# Antibody mutations at the interface with Q0ATU2

Target, UniProt Q0ATU2 (possibly one domain of it): MLDKKARIRTSREYRNVFEKGKRLSGRFLIIYYVENALDNNRFGFITNKKIGMAVIRNRIKRQLRAIVREYQGQVKNKHDIVLVARAGIGKSSFEGMEKDYIAIMKKAGLFARNANKID

Starting antibody Fv, numbered sequentially along each chain: VH: EVQLVESGGGLVQPGGSLRLSCAASGFTVSNNYMNWVRQAPGKGLEWVSIIYRRGSTDYASWAKGRFTISRDNSKNTLYLQMNSLRAEDTAVYYCAREYGSWEYYFDYWGQGTLVTVSS VL: AYDMTQSPSTLSASVGDRVTITCQASQSIDSWLAWYQQKPGKAPKLLIHKASSLESGVPSRFKGSGSGTEFTLTISSLQPDDFATYYCQQYDSYSGEAYTFGGGTKVEIK

The predicted pose of the binder on its target:
Amino acid sequence: MLDKKARIRTSREYRNVFEKGKRLSGRFLIIYYVENALDNNRFGFITNKKIGMAVIRNRIKRQLRAIVREYQGQVKNKHDIVLVARAGIGKSSFEGMEKDYIAIMKKAGLFARNANKID
Amino acid sequence: EVQLVESGGGLVQPGGSLRLSCAASGFTVSNNYMNWVRQAPGKGLEWVSIIYRRGSTDYASWAKGRFTISRDNSKNTLYLQMNSLRAEDTAVYYCAREYGSWEYYFDYWGQGTLVTVSS
Amino acid sequence: AYDMTQSPSTLSASVGDRVTITCQASQSIDSWLAWYQQKPGKAPKLLIHKASSLESGVPSRFKGSGSGTEFTLTISSLQPDDFATYYCQQYDSYSGEAYTFGGGTKVEIK
Repeated sequence: MLDKKARIRTSREYRNVFEKGKRLSGRFLIIYYVENALDNNRFGFITNKKIGMAVIRNRIKRQLRAIVREYQGQVKNKHDIVLVARAGIGKSSFEGMEKDYIAIMKKAGLFARNANKID
Repeated sequence: EVQLVESGGGLVQPGGSLRLSCAASGFTVSNNYMNWVRQAPGKGLEWVSIIYRRGSTDYASWAKGRFTISRDNSKNTLYLQMNSLRAEDTAVYYCAREYGSWEYYFDYWGQGTLVTVSS
Repeated sequence: AYDMTQSPSTLSASVGDRVTITCQASQSIDSWLAWYQQKPGKAPKLLIHKASSLESGVPSRFKGSGSGTEFTLTISSLQPDDFATYYCQQYDSYSGEAYTFGGGTKVEIK
């Protein structure tokens, strides 16, 4: 579970990331990210109805939060980062989602040096 | 030196089963994303399945339900259990190591083992 | 599902020729494409990743280029060791099938 300070909370905060942020697509995820004026990172999660029923969307959100929590100490600070689940994410295993997160975060240059957990 | 050696291929009747093995040396199978890729005679390459570092698995849609990827970490060996085999499963089967933890391409391949499904 | 279309399917060339092989993706894959070489009876060998990054030990006569939907592999001066089949592979992918390969281009001696 992410700390309250590490959550994007309002529609305005989400819109800022979508409008001003960079976008990278992965296999199961899209990230949007922008520098913020804080000392810390904030994360947001979007699952839309095309992914499936509410119970499935809630499971995916929980899984993505667990992945982000595991690697959050390795993410460069001062970024707002929104993870958008793509329609096919329901077919992925948890480790498939995790692998995709690591790949897209490395492509974005958002992991700090010496992040031993991610190679 | 990294090596991957497949075995267990052979002639099998339609509807039959076969288990392929891939003995790895020069690296630890459980620290890597390991894959099976097949090639029908005179045809191109087709991805089959992946096993992730913590043991989760994903499959090509046509393989799911019939094929099972697994490993034995004490033997440093990857397996592919193939059930309900069909003529179109006739192929050389390769095991392949994925480069790094976030790259989706294969830096080392075994020599392959031929599976022939014929009456 | 992503389709990867290679052309030509077969190409005849002589030692010393410049050879160009094309790979086309049905949707943009940015630069997430690899090239492999496969000789008869042998496993594929990785040549290039990320469209243009040459693997260690691969001769400099091999050059990859492209982004988005269209990619090329060029061999600037074909050598006897280069007669093989070449495959592209996208790895951007969302397609449900993860690792989509092109159909291959066989480079044959003229």

All structures and binding changes here are computational predictions, not measurements.

## The heavy-chain loops and CDR-L3

Q: What does VH E98W do in CDR-H3?

A: The mutant is predicted to bind worse, so the starting design remains the reference, the best so far. VH E98 forms a salt bridge with target K99, which a bulky, neutral tryptophan cannot make. That loss is a plausible cause, but the mutant cannot be placed reliably on the target.

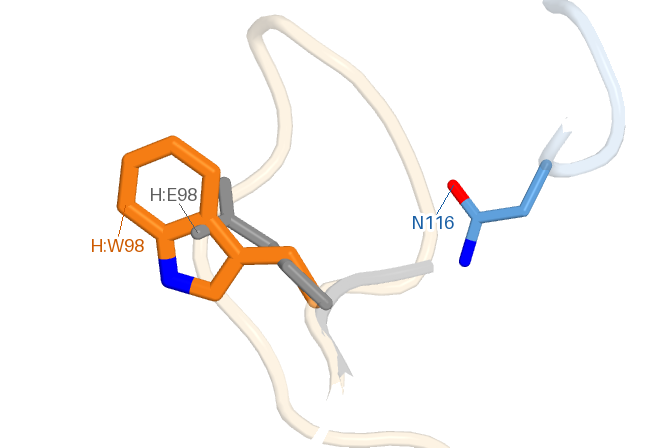
VH E98W near target N116, with the old binder overlaid on the new pose, the old side chain gray, the new one orange and the target blue. Dashes in these pictures mark polar contacts in a single prediction; the text follows the consensus of the predictions, so the two can differ.

Q: How does VH N31D + VL G96D fare?

A: Predicted binding is about the same, and neither mutation is kept. VH position 31, in CDR-H1, has no lasting contact either way. VL D96, in CDR-L3, gains a backbone hydrogen bond to target R27, with no evident benefit.

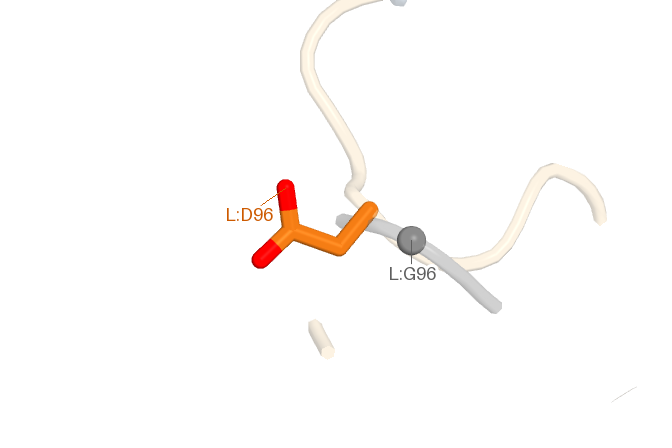
VL G96D, with the old binder overlaid on the new pose and no target residue close enough to draw.

Q: What about VH N31D + S101N?

A: This step is computed to be neutral and is dropped. VH position 101 stays at the margin: serine grazes target K99, I118 and D119, and asparagine only K99. A salt bridge appears elsewhere, between VL D92 and target K107.

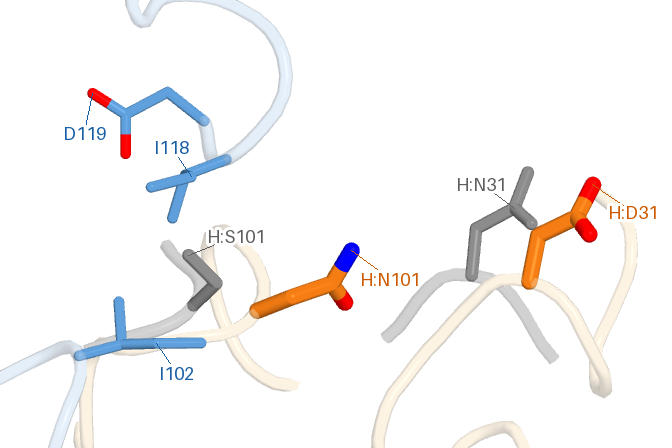
VH S101N + N31D with target I102, I118 and D119.

Q: What follows from VL Y91W + S93E in CDR-L3?

A: The design is a far better predicted binder and becomes the reference. Before, VL Y91 has no stable contact and VL S93 only brushes target R27. Now the larger tryptophan ring lies against target G26, R27 and R86. The glutamate forms a salt bridge with target R86 and hydrogen bonds to the backbone of A87 and G88.

An aromatic face and an acid plausibly suit this arginine-rich patch, though neither is tested alone. The gain comes even as VH R54 loses its salt bridge to target E95 and VH D58 its hydrogen bonds to target S93.

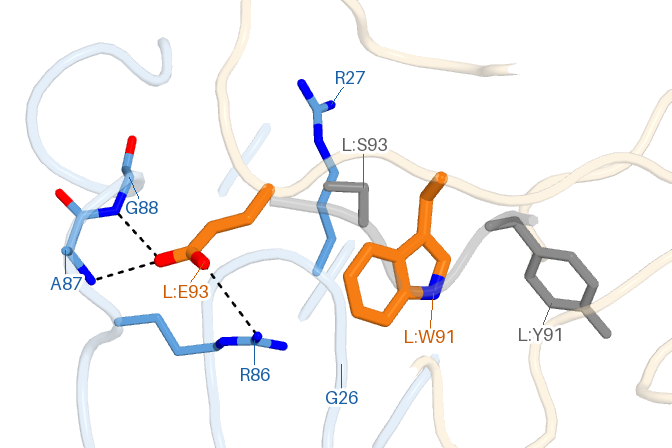
VL Y91W + S93E with target G26, R27, R86, A87 and G88, the old binder overlaid on the new pose.

## Along the target helix from E95 to K107

Q: What is the effect of VH Y52G + VH W102P + VL W32F?

A: It is computed to be highly unfavorable, and the reference stands. In the reference, VH Y52 rests on target E95, G96 and K99, and VH W102 on target I102 and K106. VL W32 covers target A103, I104 and K107 and hydrogen bonds to the S25 backbone. Removing or shrinking these rings probably costs packing, and glycine and proline may disturb the loops. The new pose is uncertain, and no single mutation can be blamed.

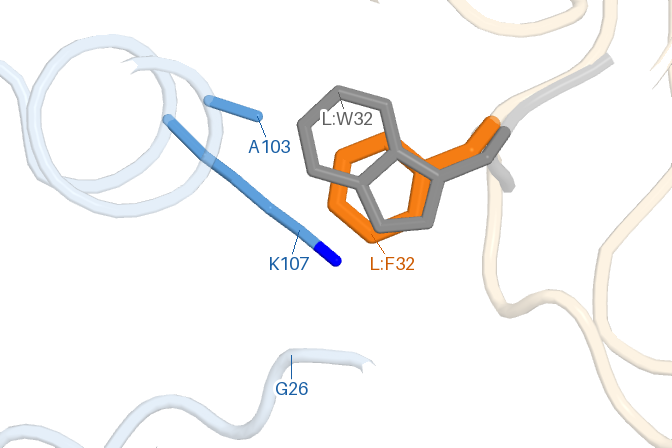
VL W32F with target G26, A103 and K107, the old binder overlaid on the new pose.

Q: How does VH E103W + VL K50D compare?

A: It is predicted to bind better, and both mutations join the reference. VH E103 only skims target K99, whereas tryptophan settles against K99 and I102, whose hydrocarbon portions suit a large ring. In CDR-L2, VL K50 has no steady partner, while aspartate reverses the charge and pairs with target K107. Either or both could explain the gain.

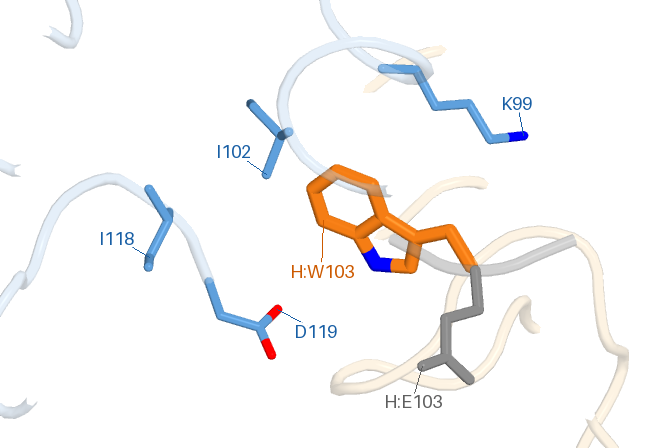
VH E103W with target K99, I102, I118 and D119.

## The heavy-chain rim and the target's C-terminus

Q: What happens with VH D58E + S101D?

A: Predicted binding hardly moves, so the reference stays. In CDR-H2, VH D58 just grazes target S93, but the longer glutamate reaches target R27 for a salt bridge. VH D101 sits near the like-charged target D119, which might offset that attraction.

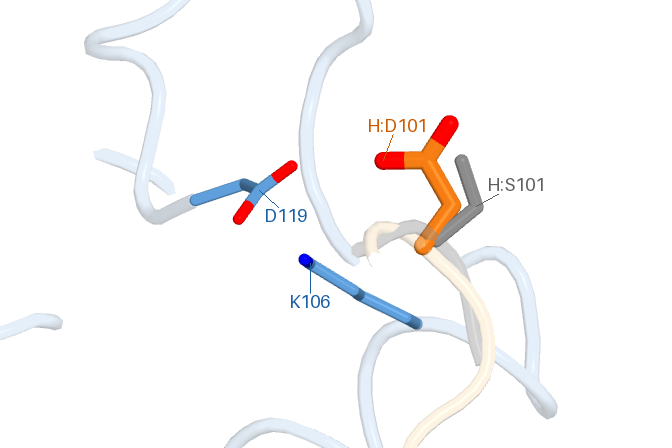
VH S101D with target K106 and D119.

Q: And with VH S61D + G100K?

A: This is a comparable predicted binder and is not kept. VH position 61, in the framework, makes no steady contact. VH K100 lacks the glycine's backbone hydrogen bond to target K106 and only brushes D119. VH W103 loses its packing, while VH W102 and R53 gain contacts, perhaps in compensation.

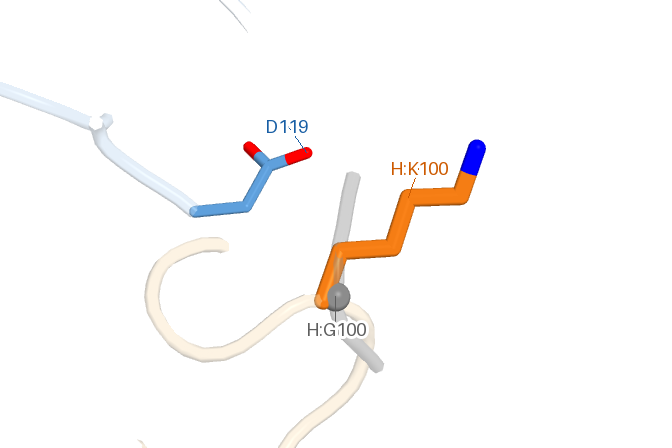
VH G100K with target D119.

Q: What does VH N31S + Y99G change?

A: The pair is computed to be neutral and is set aside. VH S31 now touches target D119 and hydrogen bonds to its backbone, while VH position 99 stays unengaged. Elsewhere, VL E93 loses its bond to the target A87 backbone.

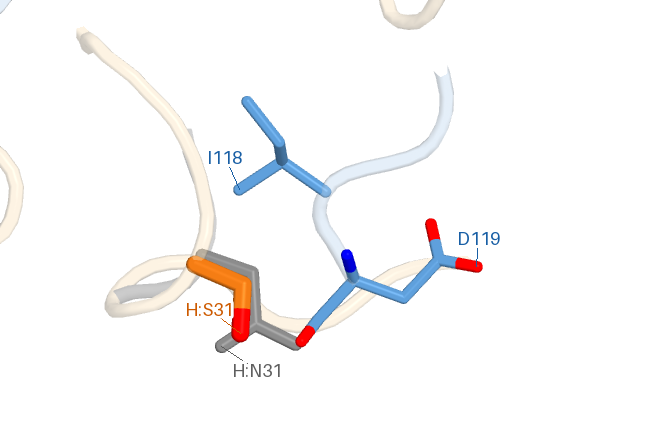
VH N31S with target I118 and D119.

Q: How does VH N31D + S61D + S101E do?

A: It is predicted to bind about as well as the reference, which remains. VH D31 and D61 find no stable partner, and VH E101 only skims target K106 and K117. Added negative charge seems to achieve little at these sites.

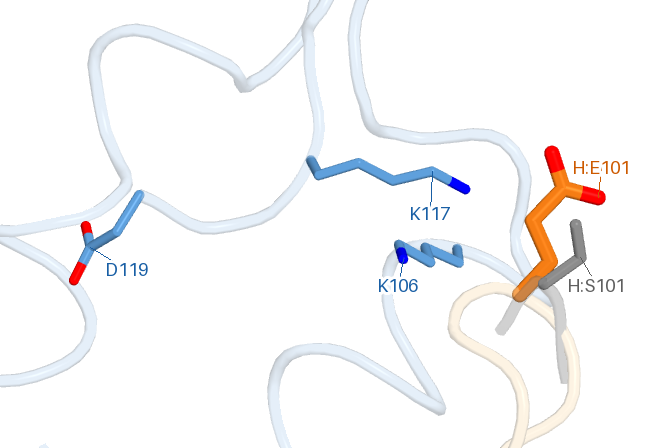
VH S101E with target K106, K117 and D119.

Q: What comes of VH D58E + G100S + S101D?

A: Predicted binding is essentially level, and nothing carries forward. VH E58 again pairs with target R27. Possibly balancing this, VH position 100 loses its backbone hydrogen bond to target K106, and VL E93 loses some contact with target R86 and A87.

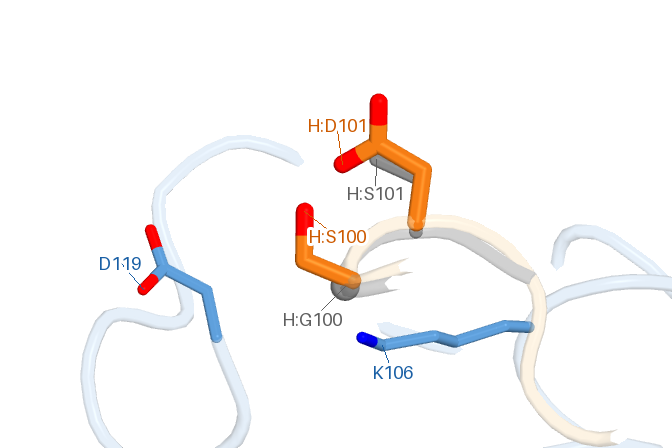
VH G100S + S101D with target K106 and D119.

Q: Where does VH N31S + D58E + Y99G + W102D land?

A: It is a slightly better predicted binder and becomes the reference. VH E58 forms its salt bridge with target R27, and VL W91 regains packing against target R86. VH S31, G99 and D102 have no lasting contacts, so the packing of VH W102, by now against target K107, is given up. Only VH W102D is absent from the earlier neutral steps, but it is not isolated here, and the contacts do not clearly explain the small gain.

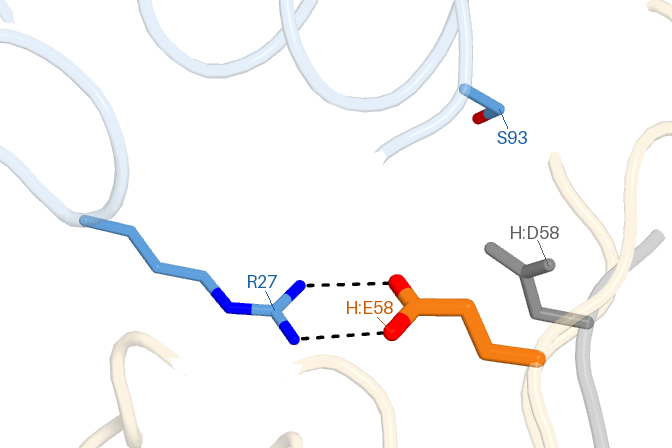
VH D58E with target R27 and S93.

## CDR-L3 near target R86, with the heavy-chain loops

Q: What does VH R54H + VL E93S do?

A: It is computed to be about neutral and is not adopted. Histidine keeps contact with target E95 but loses the arginine's salt bridges to E70 and E98. The restored VL serine trades target R86, A87 and G88 for packing against R27. This hints that VL W91 matters more than E93 in their earlier gain, though the VH mutation clouds the comparison.

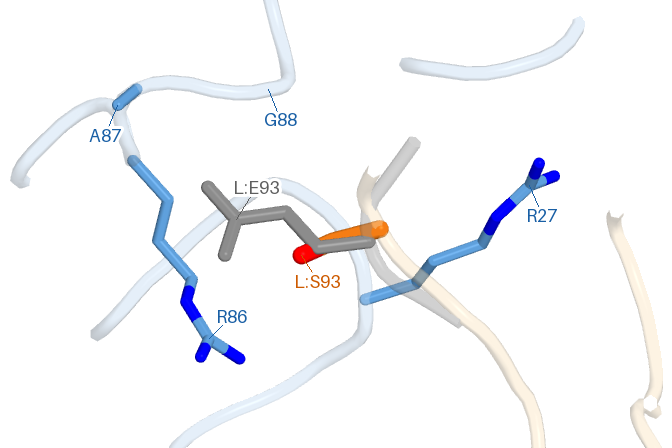
VL E93S with target R27, R86, A87 and G88.

Q: How about VH S101E + VL E93Q?

A: The design is predicted to bind much the same, leaving the reference in place. VH E101 gains a salt bridge with target K117 and backbone hydrogen bonds to K106 and N116. Neutral VL Q93 loses the salt bridge with target R86 but still lies against R86 and G88. Gains and losses may cancel.

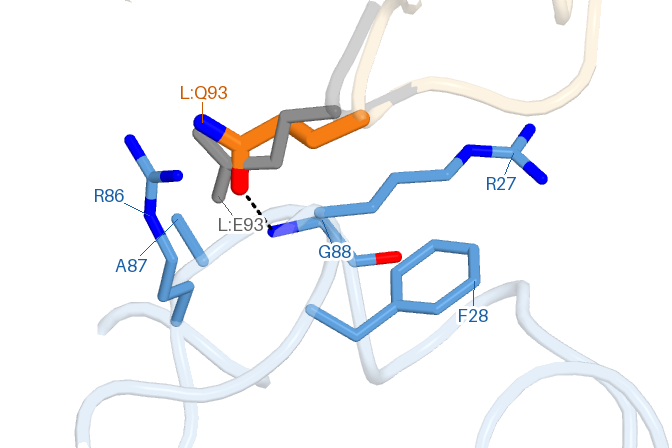
VL E93Q with target R27, F28, R86, A87 and G88.

## The whole interface

The best design carries VH N31S + D58E + Y99G + W102D + E103W and VL K50D + Y91W + S93E. It is predicted to bind far better than the start, with a confidently modelled interface.

Its sequence: VH: EVQLVESGGGLVQPGGSLRLSCAASGFTVSSNYMNWVRQAPGKGLEWVSIIYRRGSTEYASWAKGRFTISRDNSKNTLYLQMNSLRAEDTAVYYCAREGGSDWYYFDYWGQGTLVTVSS VL: AYDMTQSPSTLSASVGDRVTITCQASQSIDSWLAWYQQKPGKAPKLLIHDASSLESGVPSRFKGSGSGTEFTLTISSLQPDDFATYYCQQWDEYSGEAYTFGGGTKVEIK

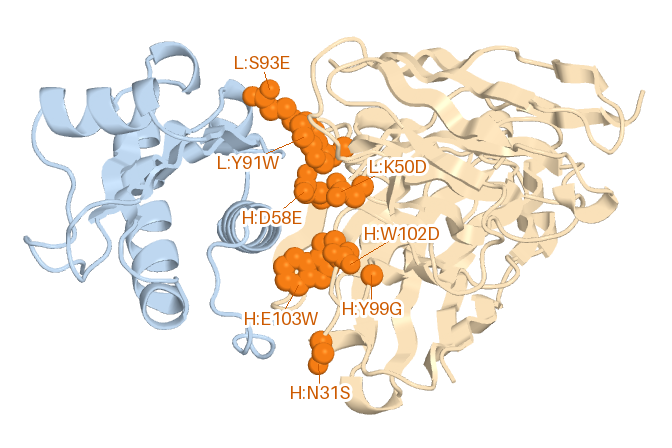
The final complex, with the target pale blue, the binder pale orange and the mutated side chains as orange spheres.

The predictions favor large aromatic rings alongside acids that reach the target's basic residues. The largest gain pairs VL W91 with VL E93 around target R27 and R86, although serine or glutamine appears tolerable at VL 93. Next comes VH W103, on target K99 and I102, together with VL D50 opposite target K107.

They also favor keeping the acid VH E98 beside target K99, and probably the rings of VH Y52 and VL W32 along the helix. They disfavor tryptophan at VH 98 and cutting back several helix-facing aromatics at once. Extra charges at VH 31, 61, 100 and 101 bring no predicted benefit in the combinations tried.